Fitting an antibody to an acyl carrier protein

The target is an acyl carrier protein from the Patescibacteria group, a member of a family of small proteins that carry growing fatty acid chains. The site is a largely helical surface, rich in charged side chains, with a few aromatic residues and adjoining loops. The binder is an antibody Fv, the paired variable domains of a heavy and a light chain.

Target sequence: MTDTEILEEIKAIIEKQFGIEHENIEEDMELDQDLNITDLEIDDLISAIEYKYDIKIPEEKAADLVKVSDLVAYVYENINKTI

Starting antibody: VH: EVQLQESGPSLVKPSQTLSLTCSVTGDSRRANFWSWIRKFPGNKLEYMGYINQRGITVYHPSLKSRISITRDTSKNQYYLQLNSVTTEDTATYYCASTDLPVWGAGTTVTVSS VL: DIVLTQSPATLSVTPGDSVSLSCRASQSVGTDLHWYQQKSHESPRLLIKYASRLMSGIPSRFSGSGSGTDFTLSINSVETEDFGMYFCQQDYNLILTFGGGTKLEIK

A model of the two together, with the target as the first chain:
């Protein structure tokens, strides 16, 4: 999968879970500051991403995922390692 | 470990409001959506709508004027109201979280005079 | 809304046969297509998530393939417990939909 395809899928997850319209989500936005997604809600978002892509996001790595683009990059790097 | 149970009337008269309750037990914190789905006679499934963790609802367009999905998070319960029912609303009604996934056992509702 | 068309409507087979069930979407759903089994008097059971990923506890004779608009559920060597209804379901957009179903029945 390309990072562009992953970006669109992550936007869809965010829209469905939190009601944030797809066109209002940009890859450089911060989850907390720009999208108003709380720390508890970020945990739920991480869980949804793990479920969709069959990946694990350790808590110490999750703390580094501040922007939408950070989520996309993590998924891109980890989904491509499933051989 | 998460269980859902639908409850409500099994018989409703035409033009009345159908009201159903979904009671959730167990650790449901991974569920992000709570859905209502129905199965018609003839084995056709219809996704009616959902309520997300922020209380935002999305409804199938064909039901939008008649449907209401609500919740009481303190009771961990989710509710369906379907107004102005007709015999065409006779179905088995399920609550579900499709992202866990988990489905209730379903409750059969007949709309008849 | 996205229409899912399943074919055939009914598939009559003998246990031991291998079968394929089709689901066609009216527009691309990427891989956001899931397969459910529903036996008489039971709730639907998720078999395959995201086109091809087998759920835990589902026998390996079940498999899924496809992306975009064309999807297939395959059952290698049907067993008597497999008879029932099969539905595809998409969650690509906010309006979730089901296919019309395929009935798998004994010949």
């Amino acid at each position: 999968m390309t990072d562009t395809e992953i970006l669109e899928e992550i936007k869809a997850i965010i829209e469905k879970q939190f009601g944030i319209e797809h066109e209002n989500i940009e890859e450089d936005m911060e989850l907390d500051q720009d999208l108003n997604i709380t720390d508890l809600e970020i945990d739920d978002l991480i869980s949804a991403i793990e479920y969709k892509y069959d990946i694990k996001i350790p808590e110490e790595k999750a703390a580094d995922l501040v922007k939408v683009s950070d989520l996309v990059a993590y998924v891109y790097e980890n989904i491509n390692k499933t051989i | 470990e998460v269980q859902l149970q639908e409850s409500g009337p099994s018989l409703v008269k035409p033009s009345q409001t159908l009201s159903l309750t979904c009671s959730v037990t167990g650790d449901s914190r991974r569920a992000n959506f709570w859905s209502w789905i129905r199965k018609f006679p003839g084995n056709k499934l219809e996704y009616m709508g959902y309520i997300n963790q922020r209380g935002i609802t999305v409804y199938h367009p064909s039901l939008k004027s008649r449907i209401s999905i609500t919740r009481d998070t303190s009771k961990n319960q989710y509710y369906l109201q379907l107004n102005s029912v007709t015999t065409e609303d006779t179905a088995t009604y399920y609550c579900a979280s499709t992202d866990l996934p988990v489905w209730g056992a379903g409750t059969t509702v007949t709309v008849s005079s | 809304d996205i229409v899912l068309t399943q074919s055939p409507a009914t598939l009559s087979v003998t246990p031991g046969d291998s079968v394929s069930l089709s689901c066609r979407a009216s527009q691309s759903v990427g891989t956001d297509l899931h397969w459910y089994q529903q036996k008489s008097h039971e709730s639907p059971r998720l078999l395959i998530k995201y086109a091809s990923r087998l759920m835990s506890g589902i026998p390996s004779r079940f498999s899924g393939s496809g992306s975009g608009t064309d999807f297939t559920l395959s059952i290698n060597s049907v067993e008597t417990e497999d008879f029932g209804m099969y539905f595809c379901q998409q969650d690509y957009n906010l309006i979730l939909t089901f296919g019309g179903g395929t009935k798998l029945e004994i010949k």

All structures and binding changes here are computed predictions, not laboratory measurements. Numbering runs sequentially along each chain rather than following an antibody scheme.

At the start, heavy-chain CDR-H1 and CDR-H2 gather around target Lys16 to Gly19 and reach Glu41 and Asp44, while the light chain covers target Tyr51 to Asp54 and also touches Glu15 and Lys16. Each round makes its replacements in the reference, the best design so far, and is judged against it.

Q: Does heavy-chain Tyr50→Arg/Arg54→Lys enhance predicted binding to the target?

A: No, it sharply reduces predicted binding. In the reference, heavy-chain Tyr50 rests against target Lys16, while Arg54 lies on target Phe18, hydrogen-bonds to the backbone of Phe18 and Asn36, and forms a salt bridge with Glu41. The variant cannot be placed reliably. An arginine beside target Lys16 may be repelled, and lysine lacks arginine's flat, branched hydrogen-bonding tip, but either replacement could be responsible.

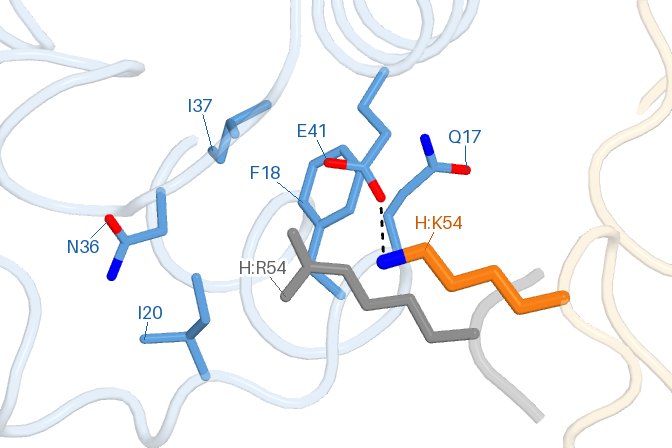
Heavy-chain Arg54→Lys near target Phe18, Asn36 and Glu41, with the old side chain gray, the new one orange and target residues blue. The close-ups each come from a single predicted structure, whose polar contacts are dashed; a bond that most other predictions lack is treated as absent in the text.

Q: Is heavy-chain Asp99→Glu harmful or helpful to the complex?

A: Neither; it is predicted to be roughly neutral. Asp99, in CDR-H3, only grazes target Tyr51. The longer glutamate also brushes target Gln17 and Ala48, but keeps the same charge and makes no firm contact. The reference stays.

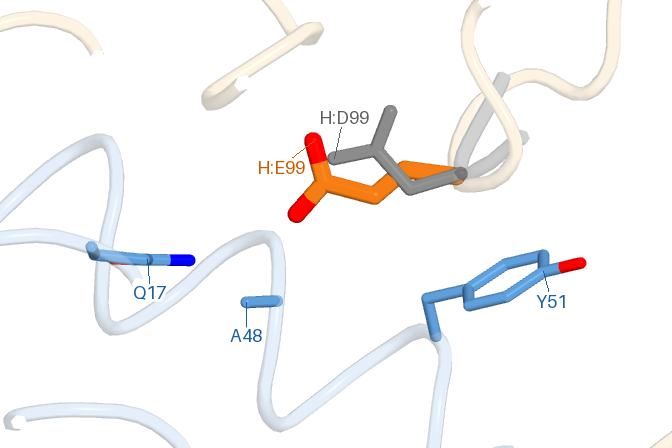
Heavy-chain Asp99→Glu with target Gln17, Ala48 and Tyr51.

Q: Is the interaction likely to be reinforced by heavy-chain Asn52→Ser?

A: No, it is predicted to be undermined. Asn52, in CDR-H2, hydrogen-bonds to the backbone of target Lys16 and Gln17 and nestles against Gln17. Serine seems too short for this and merely skims them. Nearby, heavy-chain Tyr50 and Gln53 stop resting against target Lys16 and Asp44, respectively.

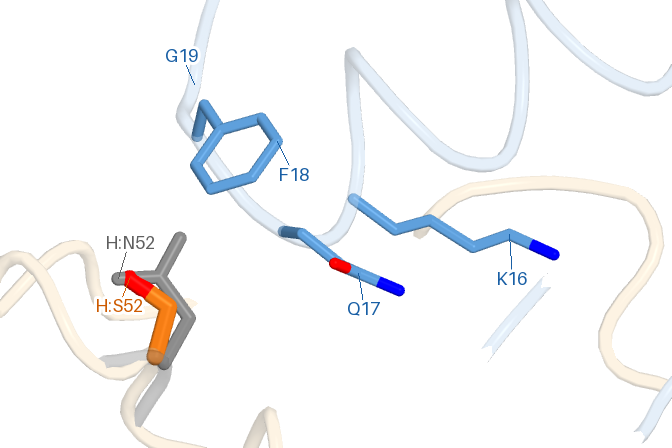
Heavy-chain Asn52→Ser beside target Lys16 to Gly19.

Q: Is heavy-chain Asn52→Gly predicted to bind more tightly, and so worth synthesizing?

A: No, it is predicted to bind worse. Glycine has no side chain to bond with the target backbone and makes no lasting contact. Together with the serine result, this suggests that the reach and hydrogen bonding of the asparagine amide matter here.

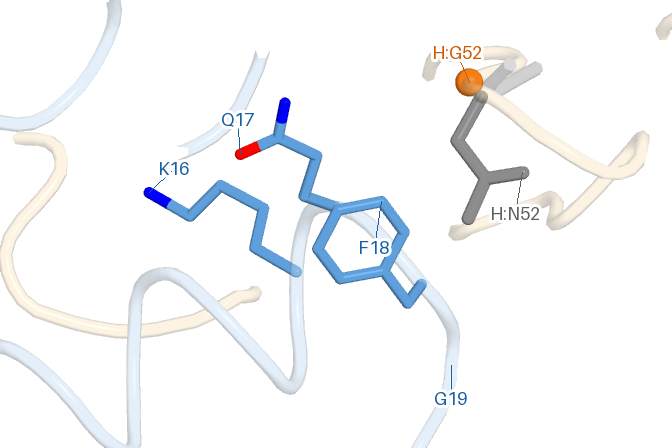
Heavy-chain Asn52→Gly beside target Lys16 to Gly19.

Q: With heavy-chain Asp99→Asn, would the antibody be expected to hold the target more firmly?

A: Yes, more firmly, according to the prediction. Where aspartate only grazes target Tyr51, asparagine settles against it. The two are nearly the same size, and glutamate brings no gain, so shedding a negative charge beside an aromatic ring on an acidic protein is a plausible cause. This variant becomes the reference.

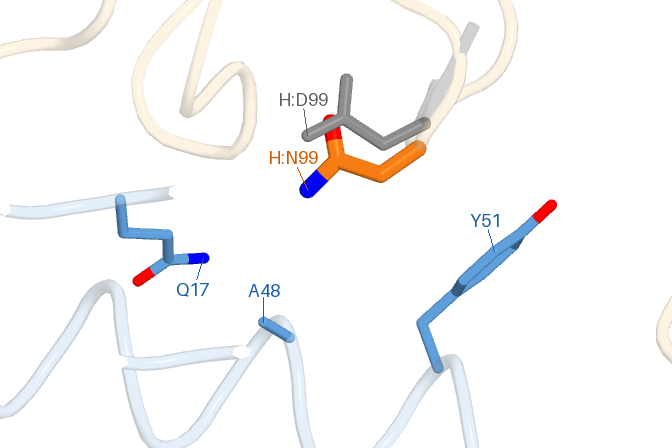
Heavy-chain Asp99→Asn with target Gln17, Ala48 and Tyr51.

Q: Does heavy-chain Leu100→Val/Pro101→Phe strengthen predicted binding?

A: No, predicted binding falls. Both CDR-H3 positions go from skimming target Tyr51 to pressing against it, and the backbone of Val100 hydrogen-bonds to it. However, light-chain Lys49 and Tyr50 lose their packing against that same residue. The new heavy-chain contacts may simply displace useful light-chain ones.

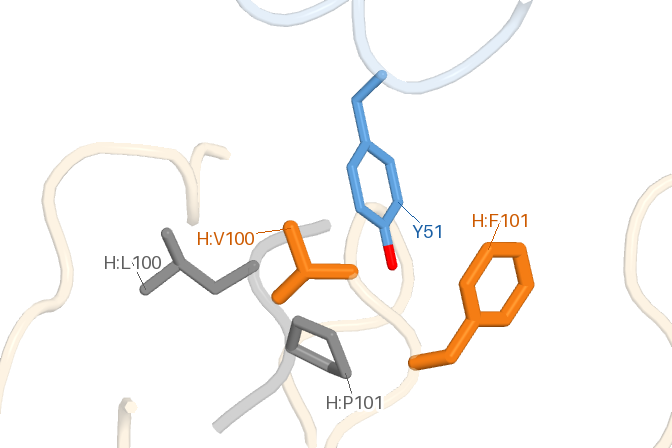
Heavy-chain Leu100→Val/Pro101→Phe around target Tyr51.

Q: Is heavy-chain Arg54→Asn/light-chain Leu94→Pro harmful or helpful?

A: Very harmful, in the prediction. Heavy-chain Asn54 hydrogen-bonds to target Glu41, but arginine's salt bridge and its contacts with target Phe18 and Asn36 are gone. Light-chain Pro94 gives up leucine's contact with target Glu15 and Lys16, and heavy-chain Tyr50 and Asn52 also loosen from Lys16. A new salt bridge between heavy-chain Arg30 and target Glu50 apparently cannot compensate.

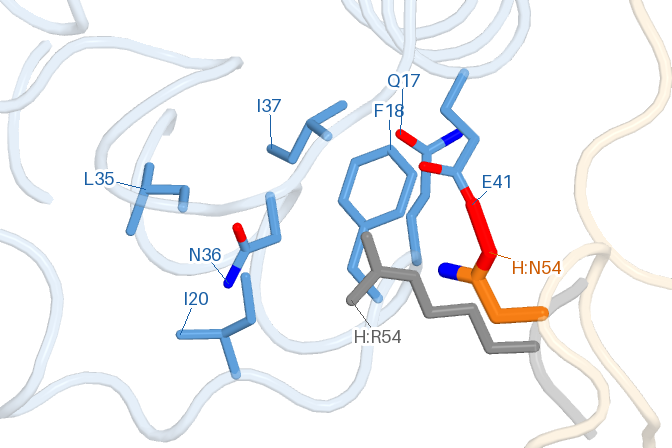
Heavy-chain Arg54→Asn with target Phe18, Asn36 and Glu41.

Q: Is the interaction likely to be reinforced by heavy-chain Asn52→Ser/light-chain Arg53→Lys?

A: No, it is expected to be severely undermined, and no dependable arrangement emerges. In the reference, light-chain Arg53 hydrogen-bonds to the backbone of target Lys52, lies against Tyr53 and pairs with Asp54. The serine is already unfavorable alone, and lysine may add to the damage by keeping arginine's charge without its shape.

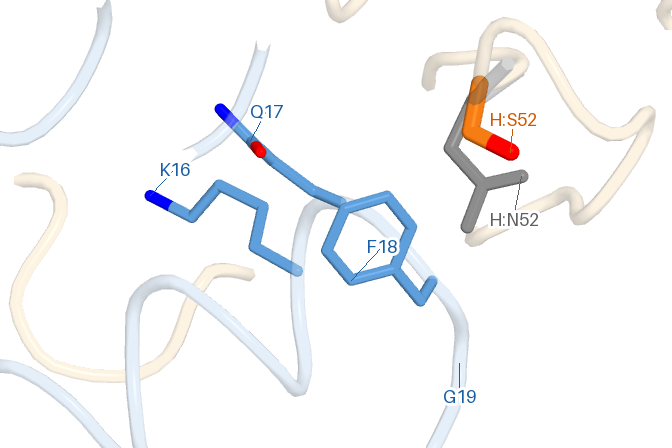
Heavy-chain Asn52→Ser near target Lys16 to Gly19, with the variant laid onto the earlier design's pose.

Q: Is heavy-chain Phe33→Gln/Asn52→Ser worth making if I want a gain in predicted affinity?

A: No, it is expected to bind much worse. Phe33 lies against target Lys16, whereas glutamine finds no stable contact, and serine again lacks the bonds to the target backbone. Heavy-chain Tyr50 also leaves Lys16, heavy-chain Asn32 loses a hydrogen bond to target Gln17, and light-chain Arg53 loses its salt bridge to target Asp54. Weakening one patch seems to unsettle the wider interface.

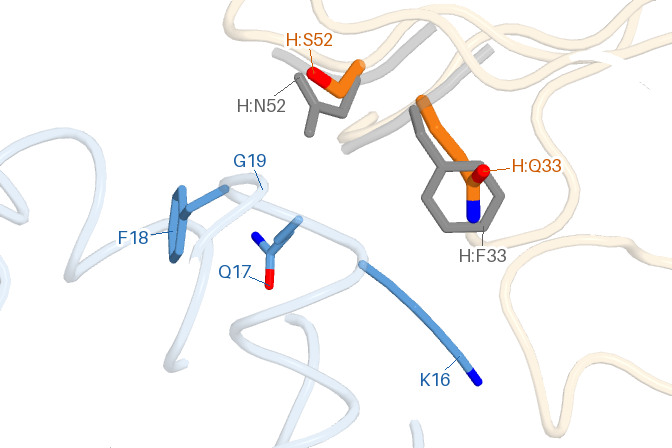
Heavy-chain Phe33→Gln/Asn52→Ser beside target Lys16 to Gly19.

Q: With heavy-chain Gln53→Leu/light-chain Tyr50→Gln, would the modelled antibody grip more firmly?

A: Yes, a firmer grip is predicted. Heavy-chain Leu53 still lies against target Asp44 but drops glutamine's hydrogen bond to it and its packing with Phe18. Light-chain Gln50 stays against target Lys52 while releasing Tyr51. These losses do not explain the gain, and neither replacement can be credited alone. Both enter the reference.

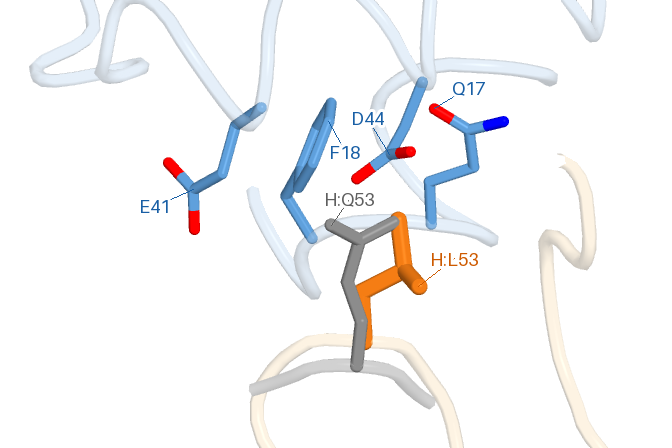
Heavy-chain Gln53→Leu with target Phe18, Glu41 and Asp44.

Q: Does heavy-chain Tyr50→Lys/Ile56→Phe enhance computed binding?

A: No, predicted binding drops steeply, leaving the variant without a reliable placement. In the reference, Tyr50 supports target Lys16 and Ile56 lightly touches target Phe18 and Gly19. As in the first round, a positive charge replaces the ring beside Lys16, so repulsion is a suspect. The bulkier phenylalanine could also crowd the target loop.

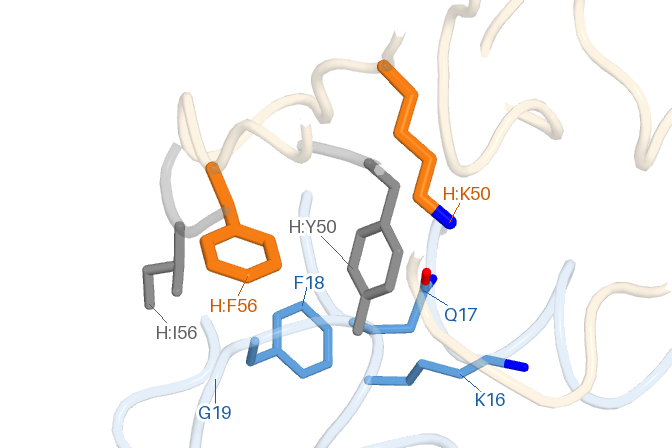
Heavy-chain Tyr50→Lys/Ile56→Phe near target Lys16 to Gly19.

Q: Is heavy-chain Asn32→Trp/Asn99→Trp harmful or helpful?

A: Harmful, by the prediction. Trp32 spreads across target Gln17, Asp44, Ser47 and Ala48, trading asparagine's hydrogen bond with Gln17 for one to the Asp44 backbone. Trp99 covers target Ala48 and Tyr51 and bonds to Tyr51 through its own backbone. Yet heavy-chain Arg30 parts from target Ser47, and heavy-chain Tyr50 from Lys16. The large rings may prop the surfaces apart.

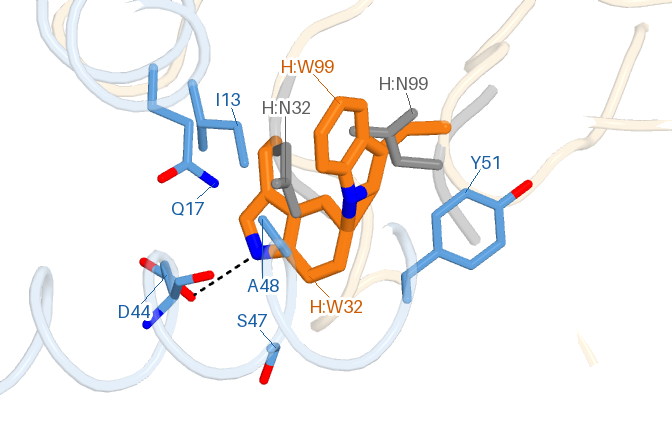
Heavy-chain Asn32→Trp/Asn99→Trp with target Gln17, Asp44, Ser47, Ala48 and Tyr51.

Q: Is the interaction likely to be reinforced by heavy-chain Asn52→Arg/Arg54→Ser?

A: No, it is predicted to be greatly weakened. The antibody shifts on the target. Arg52 keeps a backbone bond to target Gln17 and reaches Asp44, but loses the bond to Lys16. Ser54 meets target Leu40 and Asp44 instead of Phe18, Asn36 and Glu41. Heavy-chain Arg30 also ends up near the like-charged target Lys56. An arginine elsewhere in the loop appears to be no substitute for the original arrangement.

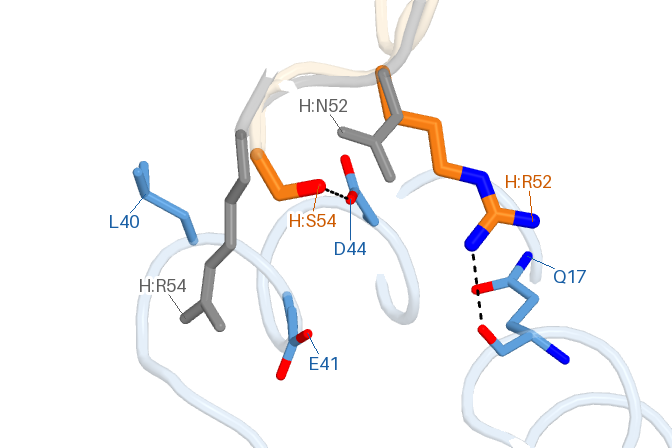
Heavy-chain Asn52→Arg/Arg54→Ser with target Gln17, Leu40, Glu41 and Asp44, the old binder laid onto the new pose.

Q: Is heavy-chain Asn99→Gly/light-chain Asn93→Ser worth synthesizing, judging by its predicted affinity?

A: Probably not; predicted binding looks unchanged. Heavy-chain Gly99 retains only a faint contact with target Tyr51, while light-chain Ser93 gains a hydrogen bond from its backbone to target Lys16, which asparagine only brushes. These and smaller shifts elsewhere may cancel out. The reference keeps both asparagines.

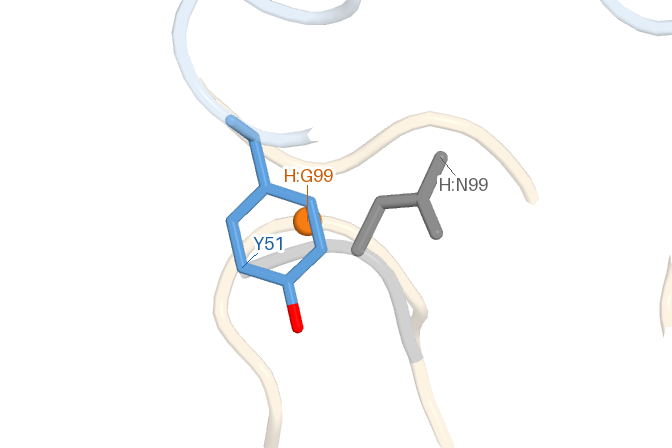
Heavy-chain Asn99→Gly beside target Tyr51.

Q: With light-chain Gly30→Leu/Leu94→Tyr, would the antibody be predicted to hold on more firmly?

A: Yes, it is expected to. Gly30, in CDR-L1, has no lasting contact, but leucine reaches target Glu5 and Glu9, whose carbon stems offer a nonpolar surface. Neighboring light-chain Thr31 now meets target Met1 and hydrogen-bonds to Glu9. Tyr94 keeps leucine's contact with target Glu15 but not Lys16, and heavy-chain Phe33 also leaves Lys16. The wider footprint is a plausible cause, though the replacements are not tested separately. Both join the reference.

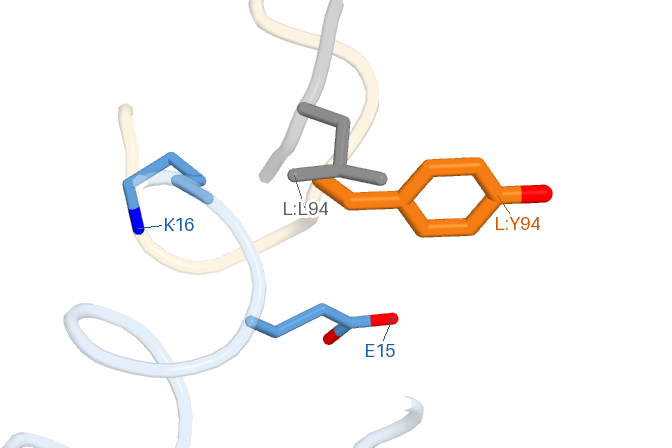
Light-chain Leu94→Tyr with target Glu15 and Lys16.

Q: Does heavy-chain Leu53→Tyr/Leu100→Trp improve modelled binding?

A: No, it greatly reduces predicted binding, and the variant has no trustworthy fit. In the reference, Leu53 sits against target Asp44 and Leu100 just reaches target Tyr51. Larger rings may not fit at one or both positions, though there are no modelled contacts to confirm it.

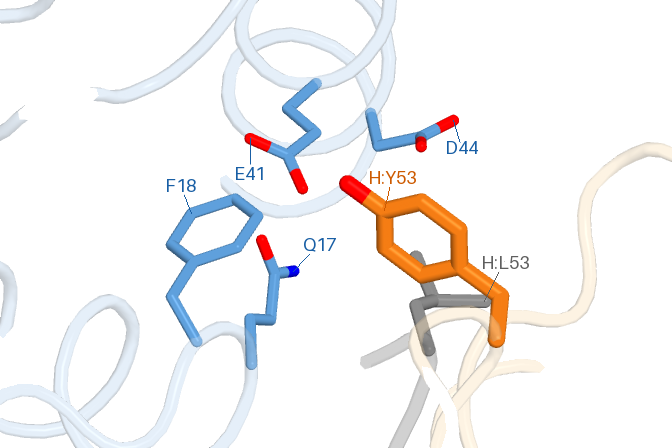
Heavy-chain Leu53→Tyr near target Phe18, Glu41 and Asp44, with the variant laid onto the earlier design's pose.

Q: Is heavy-chain Asn32→Ser/light-chain Tyr92→Arg harmful or helpful?

A: It is predicted to be very harmful. Heavy-chain Ser32 preserves asparagine's hydrogen bond and packing with target Gln17. Light-chain Tyr92 lies across target Glu8 and Ala12, whereas arginine only skims them and Lys16, and light-chain Leu30 and Thr31 lose contacts with target Glu9 and Met1. This hints, without proving it, that the helix suits a flat ring better than an opposite charge.

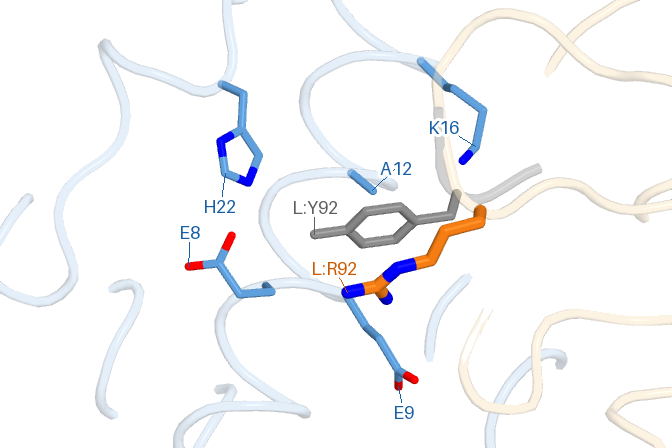
Light-chain Tyr92→Arg with target Glu8, Glu9, Ala12 and Lys16.

Q: Is the interaction likely to be reinforced by heavy-chain Asn52→Leu/light-chain Asp32→Ser?

A: No, it is predicted to be badly undermined, with no convincing complex found. Leucine is near asparagine in size, but its side chain cannot hydrogen-bond to the backbone of target Lys16 and Gln17. Light-chain Asp32 sits close to the like-charged target Glu9, but also forms a salt bridge with Lys52, so serine would remove an attraction along with a repulsion. Either loss could matter.

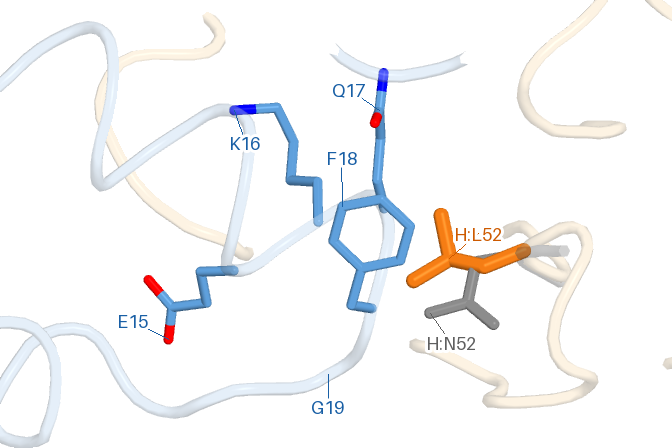
Heavy-chain Asn52→Leu near target Glu15 to Gly19, with the variant laid onto the earlier design's pose.

The best design overall is the reference from round fifteen, carrying heavy-chain Gln53→Leu/Asp99→Asn and light-chain Gly30→Leu/Tyr50→Gln/Leu94→Tyr. It is predicted to bind far better than the start, with a confidently modelled interface.

Final antibody: VH: EVQLQESGPSLVKPSQTLSLTCSVTGDSRRANFWSWIRKFPGNKLEYMGYINLRGITVYHPSLKSRISITRDTSKNQYYLQLNSVTTEDTATYYCASTNLPVWGAGTTVTVSS VL: DIVLTQSPATLSVTPGDSVSLSCRASQSVLTDLHWYQQKSHESPRLLIKQASRLMSGIPSRFSGSGSGTDFTLSINSVETEDFGMYFCQQDYNYILTFGGGTKLEIK

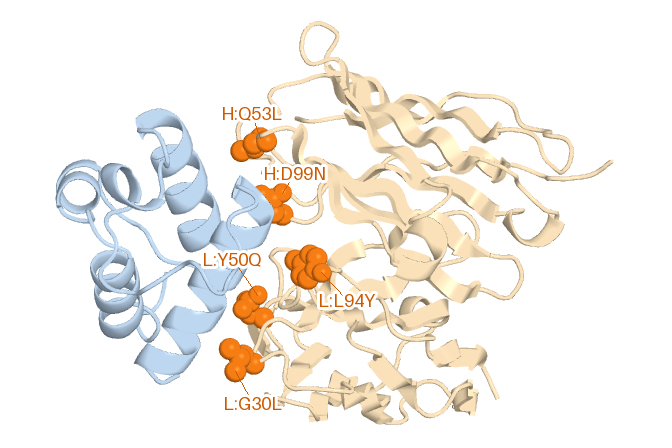
The final complex, with the target pale blue, the binder pale orange and side chains that differ from the start as orange spheres.

So what does this target want? Around target Lys16 to Phe18, the predictions favor precise hydrogen bonding supported by packing. The clearest case is heavy-chain Asn52, whose amide holds the target backbone. Heavy-chain Tyr50 against target Lys16, and Arg54 spanning target Phe18, Asn36 and Glu41, also look worth keeping, although both are only ever changed in pairs.

At target Tyr51, the predictions favor a small neutral amide over an acid at heavy-chain position 99. Next door, the best design complements the target's charges, with light-chain Asp32 and Gln50 at Lys52, and light-chain Lys49 and Arg53 at Asp54. Along the target's first helix, nonpolar and aromatic side chains are favored, with light-chain Leu30, Tyr92 and Tyr94 covering the stretch from Glu5 to Glu15.

The predictions argue against shortening heavy-chain Asn52 and, less certainly, against placing positive charge beside target Lys16, swapping interface arginines for lysines, or crowding large rings around target Asp44 and Tyr51. Extra contact appears to help when it extends the interface without pushing its central contacts apart.